Designing a minibinder against an ArsD family arsenic metallochaperone

The target, an ArsD family protein from Christensenella (possibly a single domain of it): MIMVRAADRSLTFYESRKYCNDNKLECSAFEKRVKNISCCPVKRLFYEDSKEECMSNRDVNDVISCAGVEMLPITIIDGALCKLEKYPSDEEIRNMKGKR

The starting binder, 91 residues long: GEEEEEEERLLRQLRRFAKTPSSVEEFARFVDENFFKKFQNSPFFSFFLSLYKRVLRNFLLASAAGDEESKEEILRRFVRFLLRNFYSSSQ

Computed backbone of the complex, before any changes:
């Protein structure tokens, strides 16, 4: 692949099962909301299930290493970190500037 | 450029803190003087504050435990993250 497509967007959520157990209403609401995101690929990774994959992201690795897993959930949109500690609102997701 | 000179200055200060971080106040002053004032107009300022509070807590805990390796690792990770995500982008 020798070209970067300008319209490619991605949303990745690095999540915690502990956080969701402690914040069931927020996580249940997010589950319903994330299913309605149809405009781009969405990836959800739970730290307790996929620690190595979560830590392979440099930003996630650094945040967890210096500040702890309490910084989850972490939202990365188009490769850029956008939110820590809480799931983003629909407005926050819409307002994220793409790198393209 | 000016951003590269600022980066070198911050890296030099980082090495100093990694070798002899002496107090919570010196760490907080370092962050305030080098990052907080620079980023207060950034659209990502709110999560910088959240990250900083956790980093400060972990630095305090490592300092109280006399854990110099943890103090250095916390500082290195924090500064590297900030330089990659906020400082080197220039805005």
């Amino acid at each position: 692949m020798i070209m970067v497509r300008a319209a490619d967007r991605s949303l990745t959520f690095y999540e915690s099962r502990k956080y969701c157990n402690d914040n069931k209403l927020e996580c249940s609401a997010f589950e319903k909301r994330v299913k309605n995101i149809s405009c781009c690929p969405v990836k959800r990774l739970f730290y307790e299930d996929s620690k190595e994959e979560c830590m392979s992201n440099r930003d996630v690795n650094d945040v967890i290493s210096c500040a702890g897993v309490e910084m989850l959930p972490i939202t990365i949109i188009d490769g850029a970190l956008c939110k820590l500690e809480k799931y983003p609102s629909d407005e926050e997701i819409r307002n994220m500037k793409g790198k393209r | 450029g000016e951003e590269e000179e600022e980066e070198e200055r911050l890296l030099r200060q980082l090495r100093r803190f990694a070798k002899t971080p002496s107090s919570v106040e010196e760490f907080a002053r370092f962050v305030d003087e080098n990052f907080f004032k620079k980023f207060q107009n950034s659209p990502f300022f709110s999560f910088f504050l959240s990250l900083y509070k956790r980093v400060l807590r972990n630095f305090l805990l490592a300092s109280a435990a006399g854990d110099e390796e943890s103090k250095e690792e916390i500082l290195r990770r924090f500064v590297r993250f900030l330089l990659r995500n906020f400082y080197s982008s220039s805005q």

The site comprises a helical stretch of the target from Arg58 to Met71, a strand from Ala80 to Leu84 with Glu85 just beyond, and the tail from Lys97 to Arg100. It offers both acidic side chains and nonpolar surface, and the binder meets it mainly with helices 3 and 4. All structures and outcomes here are computed, and no statement about binding has been checked by experiment. Each design is made from the running best and compared with it.

Design 1. The substitution is arginine 77 to glutamine, in binder helix 4. The arginine forms a salt bridge with target Asp62, hydrogen bonds to Asn61 and lies against Ser65. Predicted affinity falls sharply, and the binder can no longer be placed reliably. Glutamine can still hydrogen bond, but it is shorter and neutral, so this spot probably needs arginine's charge, its reach or both.

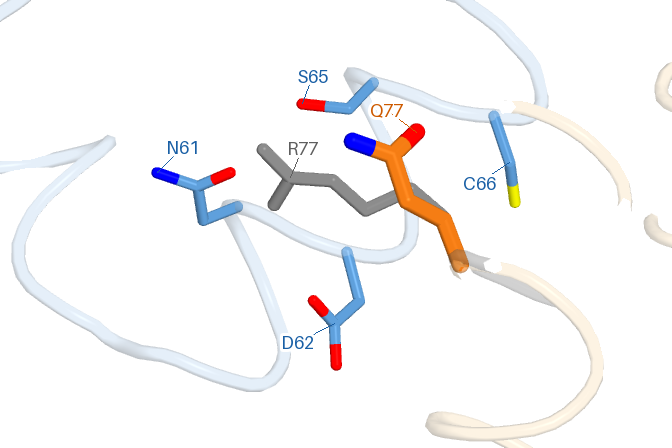
Arginine 77 to glutamine beside target Asn61, Asp62, Ser65 and Cys66, with the old side chain gray, the new one orange and target residues blue. The close-ups each come from a single predicted structure, whose polar contacts are dashed; only those that persist from model to model count as bonds in the text.

Design 2. This design changes arginine 57 to histidine, arginine 77 to asparagine and arginine 84 to tryptophan. Binder Arg57 has no lasting contact, Arg77 pairs with target Asp62, and Arg84 bridges to Asp59 and Asp62 while lying close to the like-charged Arg58. Again predicted affinity falls a long way, with no dependable docking. Losing Arg77 could suffice, as design 1 suggests, so the other substitutions cannot be judged.

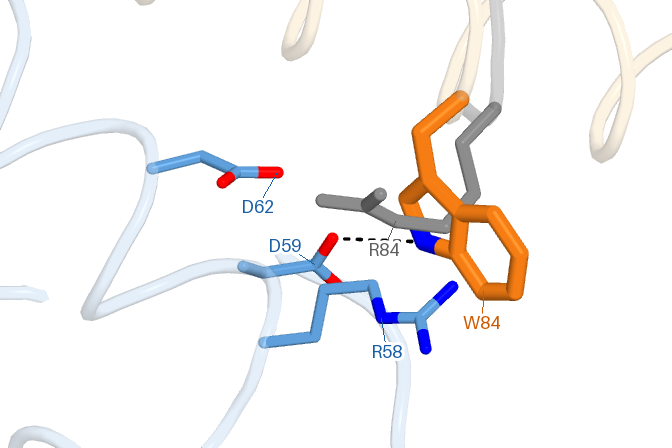
Arginine 84 to tryptophan, with target Arg58, Asp59 and Asp62.

Design 3. In helix 3 we change phenylalanine 47 to isoleucine. The ring rests on target Leu84. Predicted affinity rises, and this becomes the running best. Ile47 keeps Leu84 and adds Leu81 and Cys82, so a compact, branched side chain seems to fit the strand better. The gain comes despite binder Leu51 leaving target Met71 and binder Phe78 easing off Cys66.

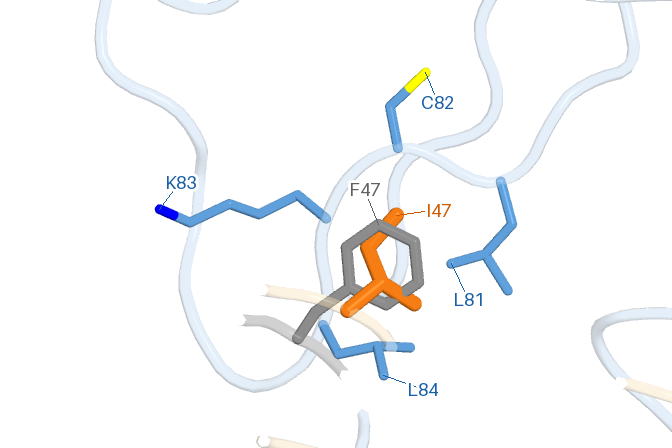
Phenylalanine 47 to isoleucine, with target Leu81, Cys82, Lys83 and Leu84.

Design 4. The substitutions are isoleucine 47 to phenylalanine, serine 50 to arginine and phenylalanine 78 to tryptophan. Binder Ile47 covers the target strand, Ser50 brushes Met71, Leu84 and Glu85, and Phe78 grazes Cys66. The result is a large fall in predicted affinity. Arg50 gains a salt bridge to target Glu85, but Phe47 misses Cys82, Trp78 adds no contact, and binder Asn58 loses its hydrogen bond to the target's Ala67 backbone. Undoing design 3 probably explains part of the loss, and the new charge pair does not rescue it.

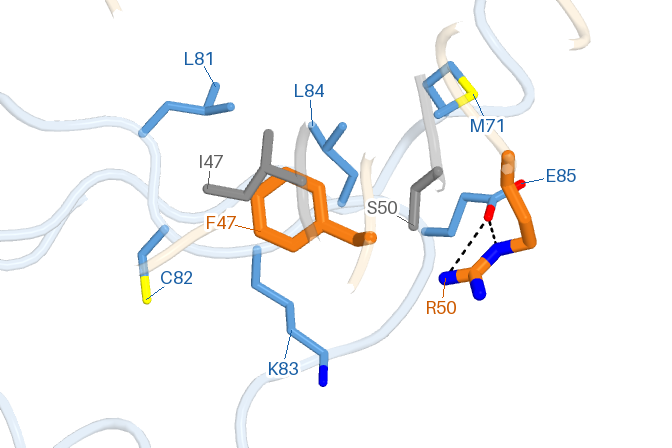
Isoleucine 47 to phenylalanine and serine 50 to arginine, with target Met71 and Leu81 through Glu85.

Design 5. Here we change leucine 51 to isoleucine, where the leucine sits against target Val63 and Cys66. Predicted affinity falls. Ile51 touches target Leu84 instead. Binder Asn58 loses its hydrogen bonds to the backbone of Cys66 and Ala67, and binder Arg77 trades target Asn61 for the Ser65 backbone. Branching nearer the main chain may alter how helix 3 seats, although the side chain is just as large and greasy.

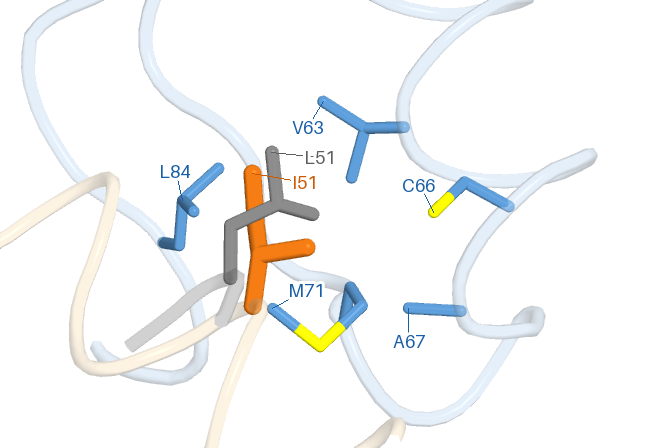
Leucine 51 to isoleucine, with target Val63, Cys66, Ala67, Met71 and Leu84.

Design 6. This design combines arginine 54 to alanine, valine 55 to serine and phenylalanine 81 to valine. Binder Arg54 lies on target Ala67 and Met71 and pairs with Glu85, Val55 touches Cys66, and Phe81 spreads over Asp59, Asp62, Val63 and Leu81. Predicted affinity rises, giving a new running best. Ala54 keeps the packing without the salt bridge, Ser55 makes only light contact, and Val81 retains just Asp62. Meanwhile binder Leu51, Phe78 and Phe86 settle onto target Leu84, Cys66 and Leu81, respectively. Less bulk may let the helices sit more snugly, though no single substitution can take the credit.

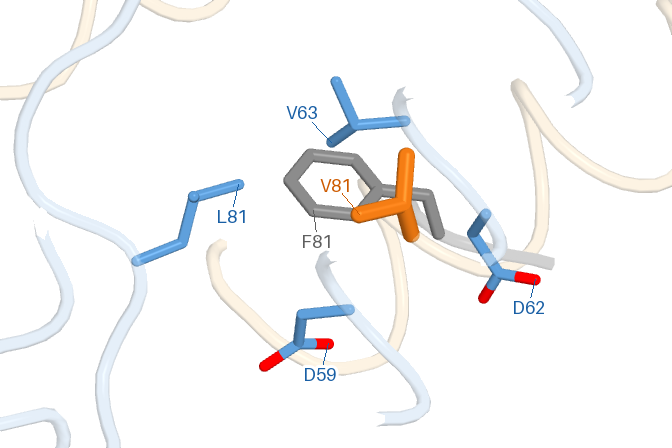
Phenylalanine 81 to valine, with target Asp59, Asp62, Val63 and Leu81.

Design 7. We change asparagine 85 to histidine, at a position that hydrogen bonds to target Asp59. Predicted affinity is essentially unchanged, and design 6 remains the running best. His85 keeps that bond and packs against Asp59, Ala80 and Leu81, but binder Phe86 lets go of Leu81. The gain and loss may simply cancel.

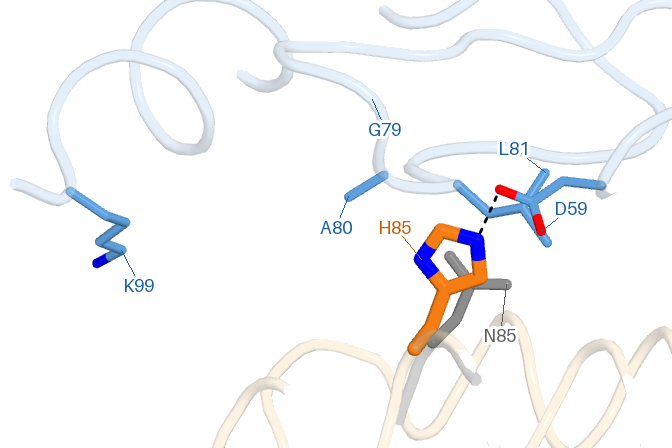
Asparagine 85 to histidine, with target Asp59, Gly79, Ala80, Leu81 and Lys99.

Design 8. The substitutions are phenylalanine 44 to tyrosine, alanine 54 to arginine and arginine 77 to glutamate. Binder Phe44, in a loop, has no stable contact, Ala54 touches target Ala67 and Met71, and Arg77 engages Asn61, Asp62, Ser65 and Cys66. Predicted affinity falls steeply. Tyr44 finds no partner, and Arg54 packs as the alanine does without recovering its salt bridge. Glu77 puts a negative charge beside target Asp62, and repulsion replacing attraction is the likeliest cause.

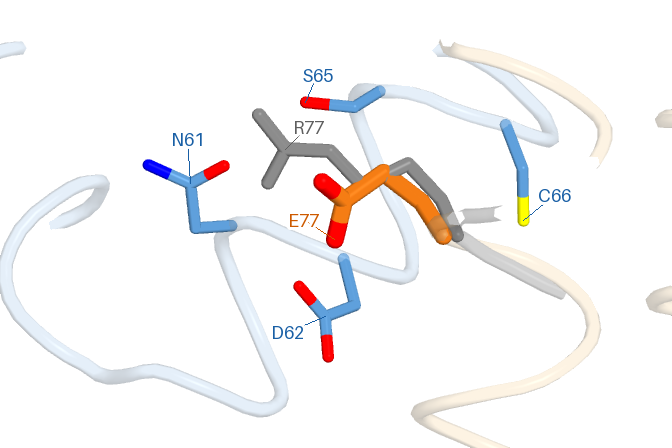
Arginine 77 to glutamate, with target Asn61, Asp62, Ser65 and Cys66.

Design 9. The single substitution is alanine 54 to tyrosine, over target Ala67 and Met71. Predicted affinity holds steady, and the alanine stays. Tyr54 keeps those contacts and extends to target Glu70. There is evidently room for a ring, so small size at this position alone is unlikely to explain design 6.

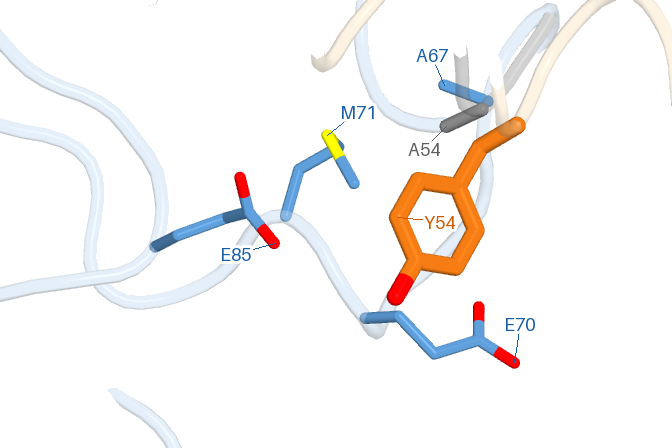
Alanine 54 to tyrosine, with target Ala67, Glu70, Met71 and Glu85.

Design 10. We change serine 50 to alanine, removing a hydroxyl that in the running best hydrogen bonds to target Glu85. There is no real change in predicted affinity, and the serine is retained. Ala50 only skims target Met71, Leu84 and Glu85. The bond seems to be worth little, perhaps because water serves the glutamate equally well.

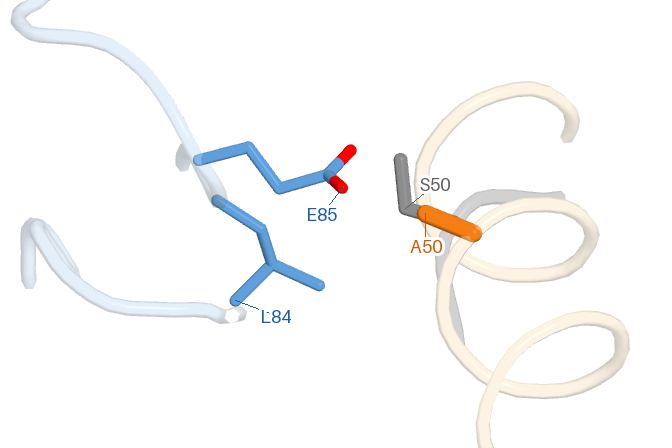
Serine 50 to alanine, with target Leu84 and Glu85.

Design 11. This design changes asparagine 85 to arginine, replacing a hydrogen-bond partner of target Asp59. Predicted affinity rises, and it takes over as the running best. Arg85 leaves Asp59 and bonds to the backbone of target Leu81 and Gly98. Binder Phe44 now rests on Cys82, while binder Phe86 comes off Leu81. Arginine's length and hydrogen-bond donors probably let it span the strand and the tail, which neither asparagine nor histidine does.

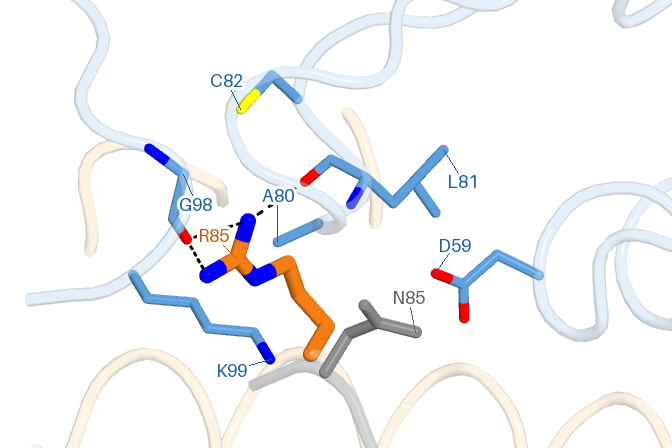
Asparagine 85 to arginine, with target Asp59, Ala80, Leu81, Cys82, Gly98 and Lys99.

Design 12. Helix 4 receives arginine 80 to methionine, arginine 84 to lysine and serine 90 to glycine. Binder Arg80 and Ser90 are only in glancing contact with target Asp62 and Arg100, respectively, while Arg84 bridges to Asp59 and Asp62 and lies on Arg58. Predicted affinity falls heavily. Met80 stays marginal, Gly90 loses contact, Lys84 pairs only with Asp59, and binder Arg85 loses target Gly98. Less positive charge around Asp62 and a glycine loosening the helix end may both contribute, but their effects cannot be separated.

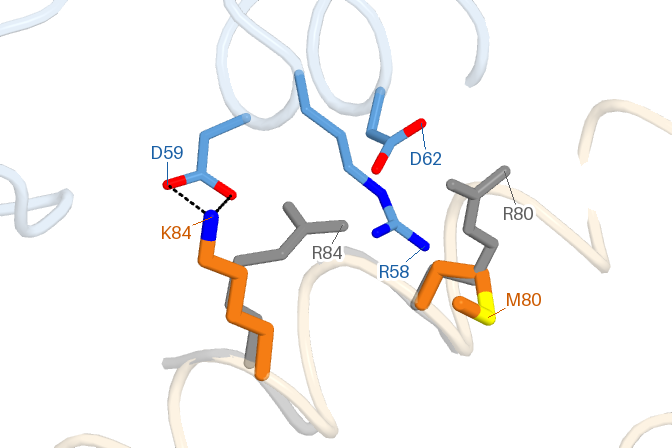
Arginine 84 to lysine and arginine 80 to methionine, with target Arg58, Asp59 and Asp62.

Design 13. We combine phenylalanine 44 to glycine, leucine 51 to phenylalanine and arginine 85 to histidine. Binder Phe44 touches target Cys82, Leu51 touches Val63 and Leu84, and Arg85 holds the backbone of Leu81 and Gly98. A large fall in predicted affinity follows. Gly44 contacts nothing, and His85 bonds to Asp59 and the Gly79 and Leu81 backbone but misses Gly98. Phe51 leaves Leu84 to lie on Val63, Cys66 and Ala67, while binder Ser55 and Asn58 lose hydrogen bonds to the backbone of Cys66 and Ala67, respectively. This echoes design 5 and suggests that the ring disturbs helix 3, though all the substitutions may share the blame.

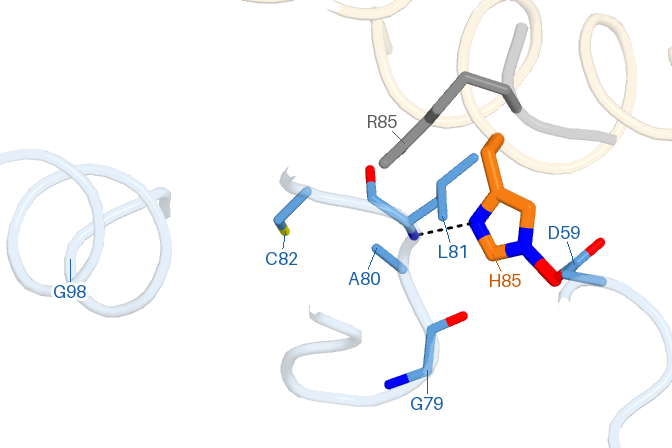
Arginine 85 to histidine, with target Asp59, Gly79, Ala80, Leu81, Cys82 and Gly98.

Design 14. The substitutions are arginine 84 to histidine, serine 88 to glutamine and serine 89 to glutamine. Binder Arg84 pairs with target Asp59 and Asp62 next to Arg58, and the serines just reach the target's tail. Predicted affinity stays about level, so design 11 remains the running best. His84 rests on Arg58 and hydrogen bonds to Asp59, Gln88 meets Ala80, and Gln89 has no steady partner. Binder Arg80 moves onto target Asp62, though also near Arg58. The salt bridges from position 84 thus appear replaceable, at least when neighbours can compensate.

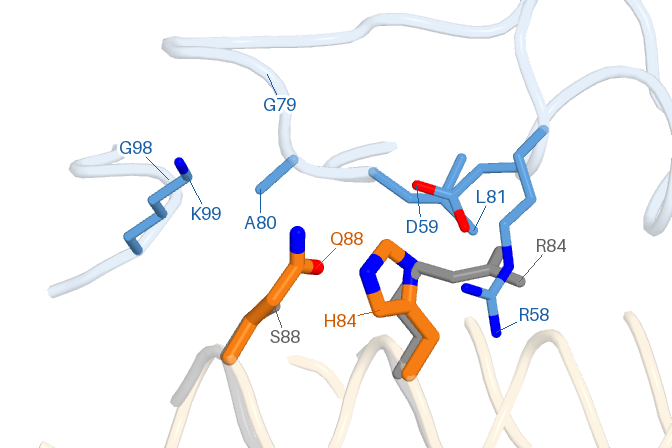
Arginine 84 to histidine and serine 88 to glutamine, with target Arg58, Asp59, Gly79, Ala80, Leu81, Gly98 and Lys99.

Design 15. This design has isoleucine 47 to tryptophan, isoleucine 74 to glutamate and arginine 77 to tyrosine. Binder Ile47 lies along target Leu81 to Leu84, Ile74 covers Cys66, and Arg77 pairs with Asp62. Predicted affinity falls drastically, and no trustworthy complex emerges. Losing Arg77 may be enough, although a bulky ring at the strand and a charge against Cys66 could each add to the damage.

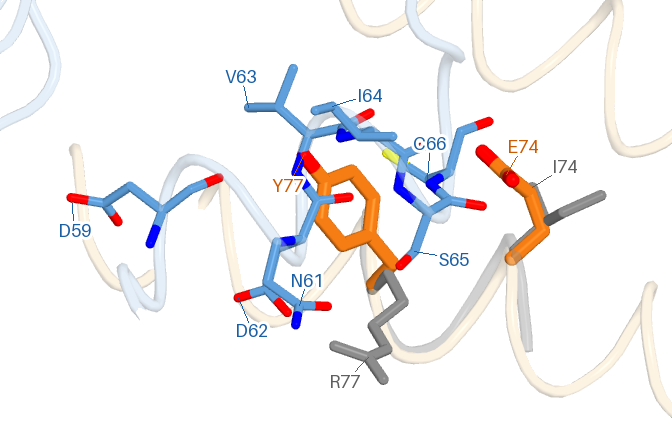
Arginine 77 to tyrosine and isoleucine 74 to glutamate, overlaid on the earlier design's pose, with target Asp59 and Asn61 through Cys66.

Design 16. We change phenylalanine 44 to glutamine, isoleucine 47 to lysine and arginine 85 to isoleucine. Binder Phe44 and Ile47 pack against the target strand, and Arg85 links Leu81 and Gly98. Predicted affinity falls. Gln44 leaves Cys82 and only grazes Arg100. Lys47 still touches Cys82 and Leu84 and bonds to the Leu81 and Cys82 backbone, while Ile85 touches Leu81 but has no side-chain donor. Binder Ala54 also loses target Met71. The new polar contacts probably do not repay the lost packing and the lost link to the tail.

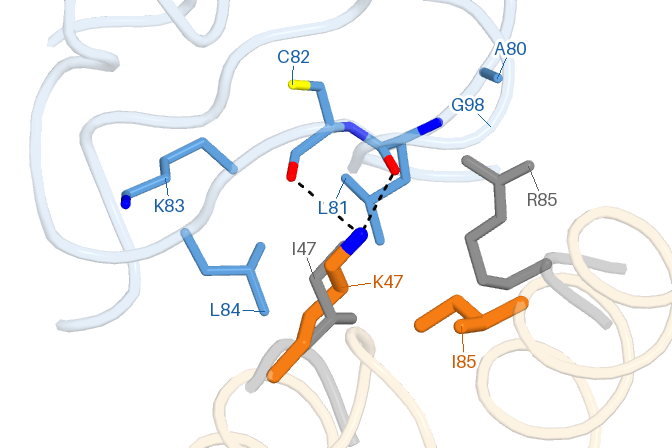
Isoleucine 47 to lysine and arginine 85 to isoleucine, with target Ala80 through Leu84 and Gly98.

The best overall is design 11, with a predicted affinity far above that of the start and a confidently modelled interface. It carries phenylalanine 47 to isoleucine, arginine 54 to alanine, valine 55 to serine, phenylalanine 81 to valine and asparagine 85 to arginine.

Its sequence: GEEEEEEERLLRQLRRFAKTPSSVEEFARFVDENFFKKFQNSPFFSIFLSLYKASLRNFLLASAAGDEESKEEILRRFVRVLLRRFYSSSQ

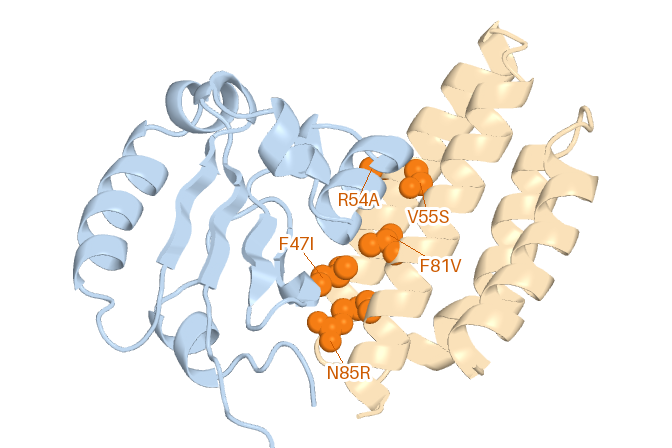
The whole final complex, with the target pale blue, the binder pale orange and side chains that differ from the start as orange spheres.

The predictions favor a binder with arginine at 77 to meet target Asp62 and Asn61, and arginine at 85 to reach the backbone of Leu81 and Gly98. For the nonpolar surface they favor isoleucine at 47 along the strand and leucine at 51 against Val63 and Leu84. The favored model also has binder Ile74 and Phe78 packed against target Cys66, and binder Ser55 and Asn58 bonded to the backbone there. Smaller residues at 54, 55 and 81 help as a set. There is some latitude elsewhere: 50 accepts alanine, 54 accepts tyrosine, and 84 accepts histidine alongside glutamines at 88 and 89, while pairing with target Glu85 seems dispensable. The predictions argue against a neutral or acidic residue at 77, a ring at 47, and reshaping 51 in ways that cost helix 3 its hydrogen bonds to the target backbone.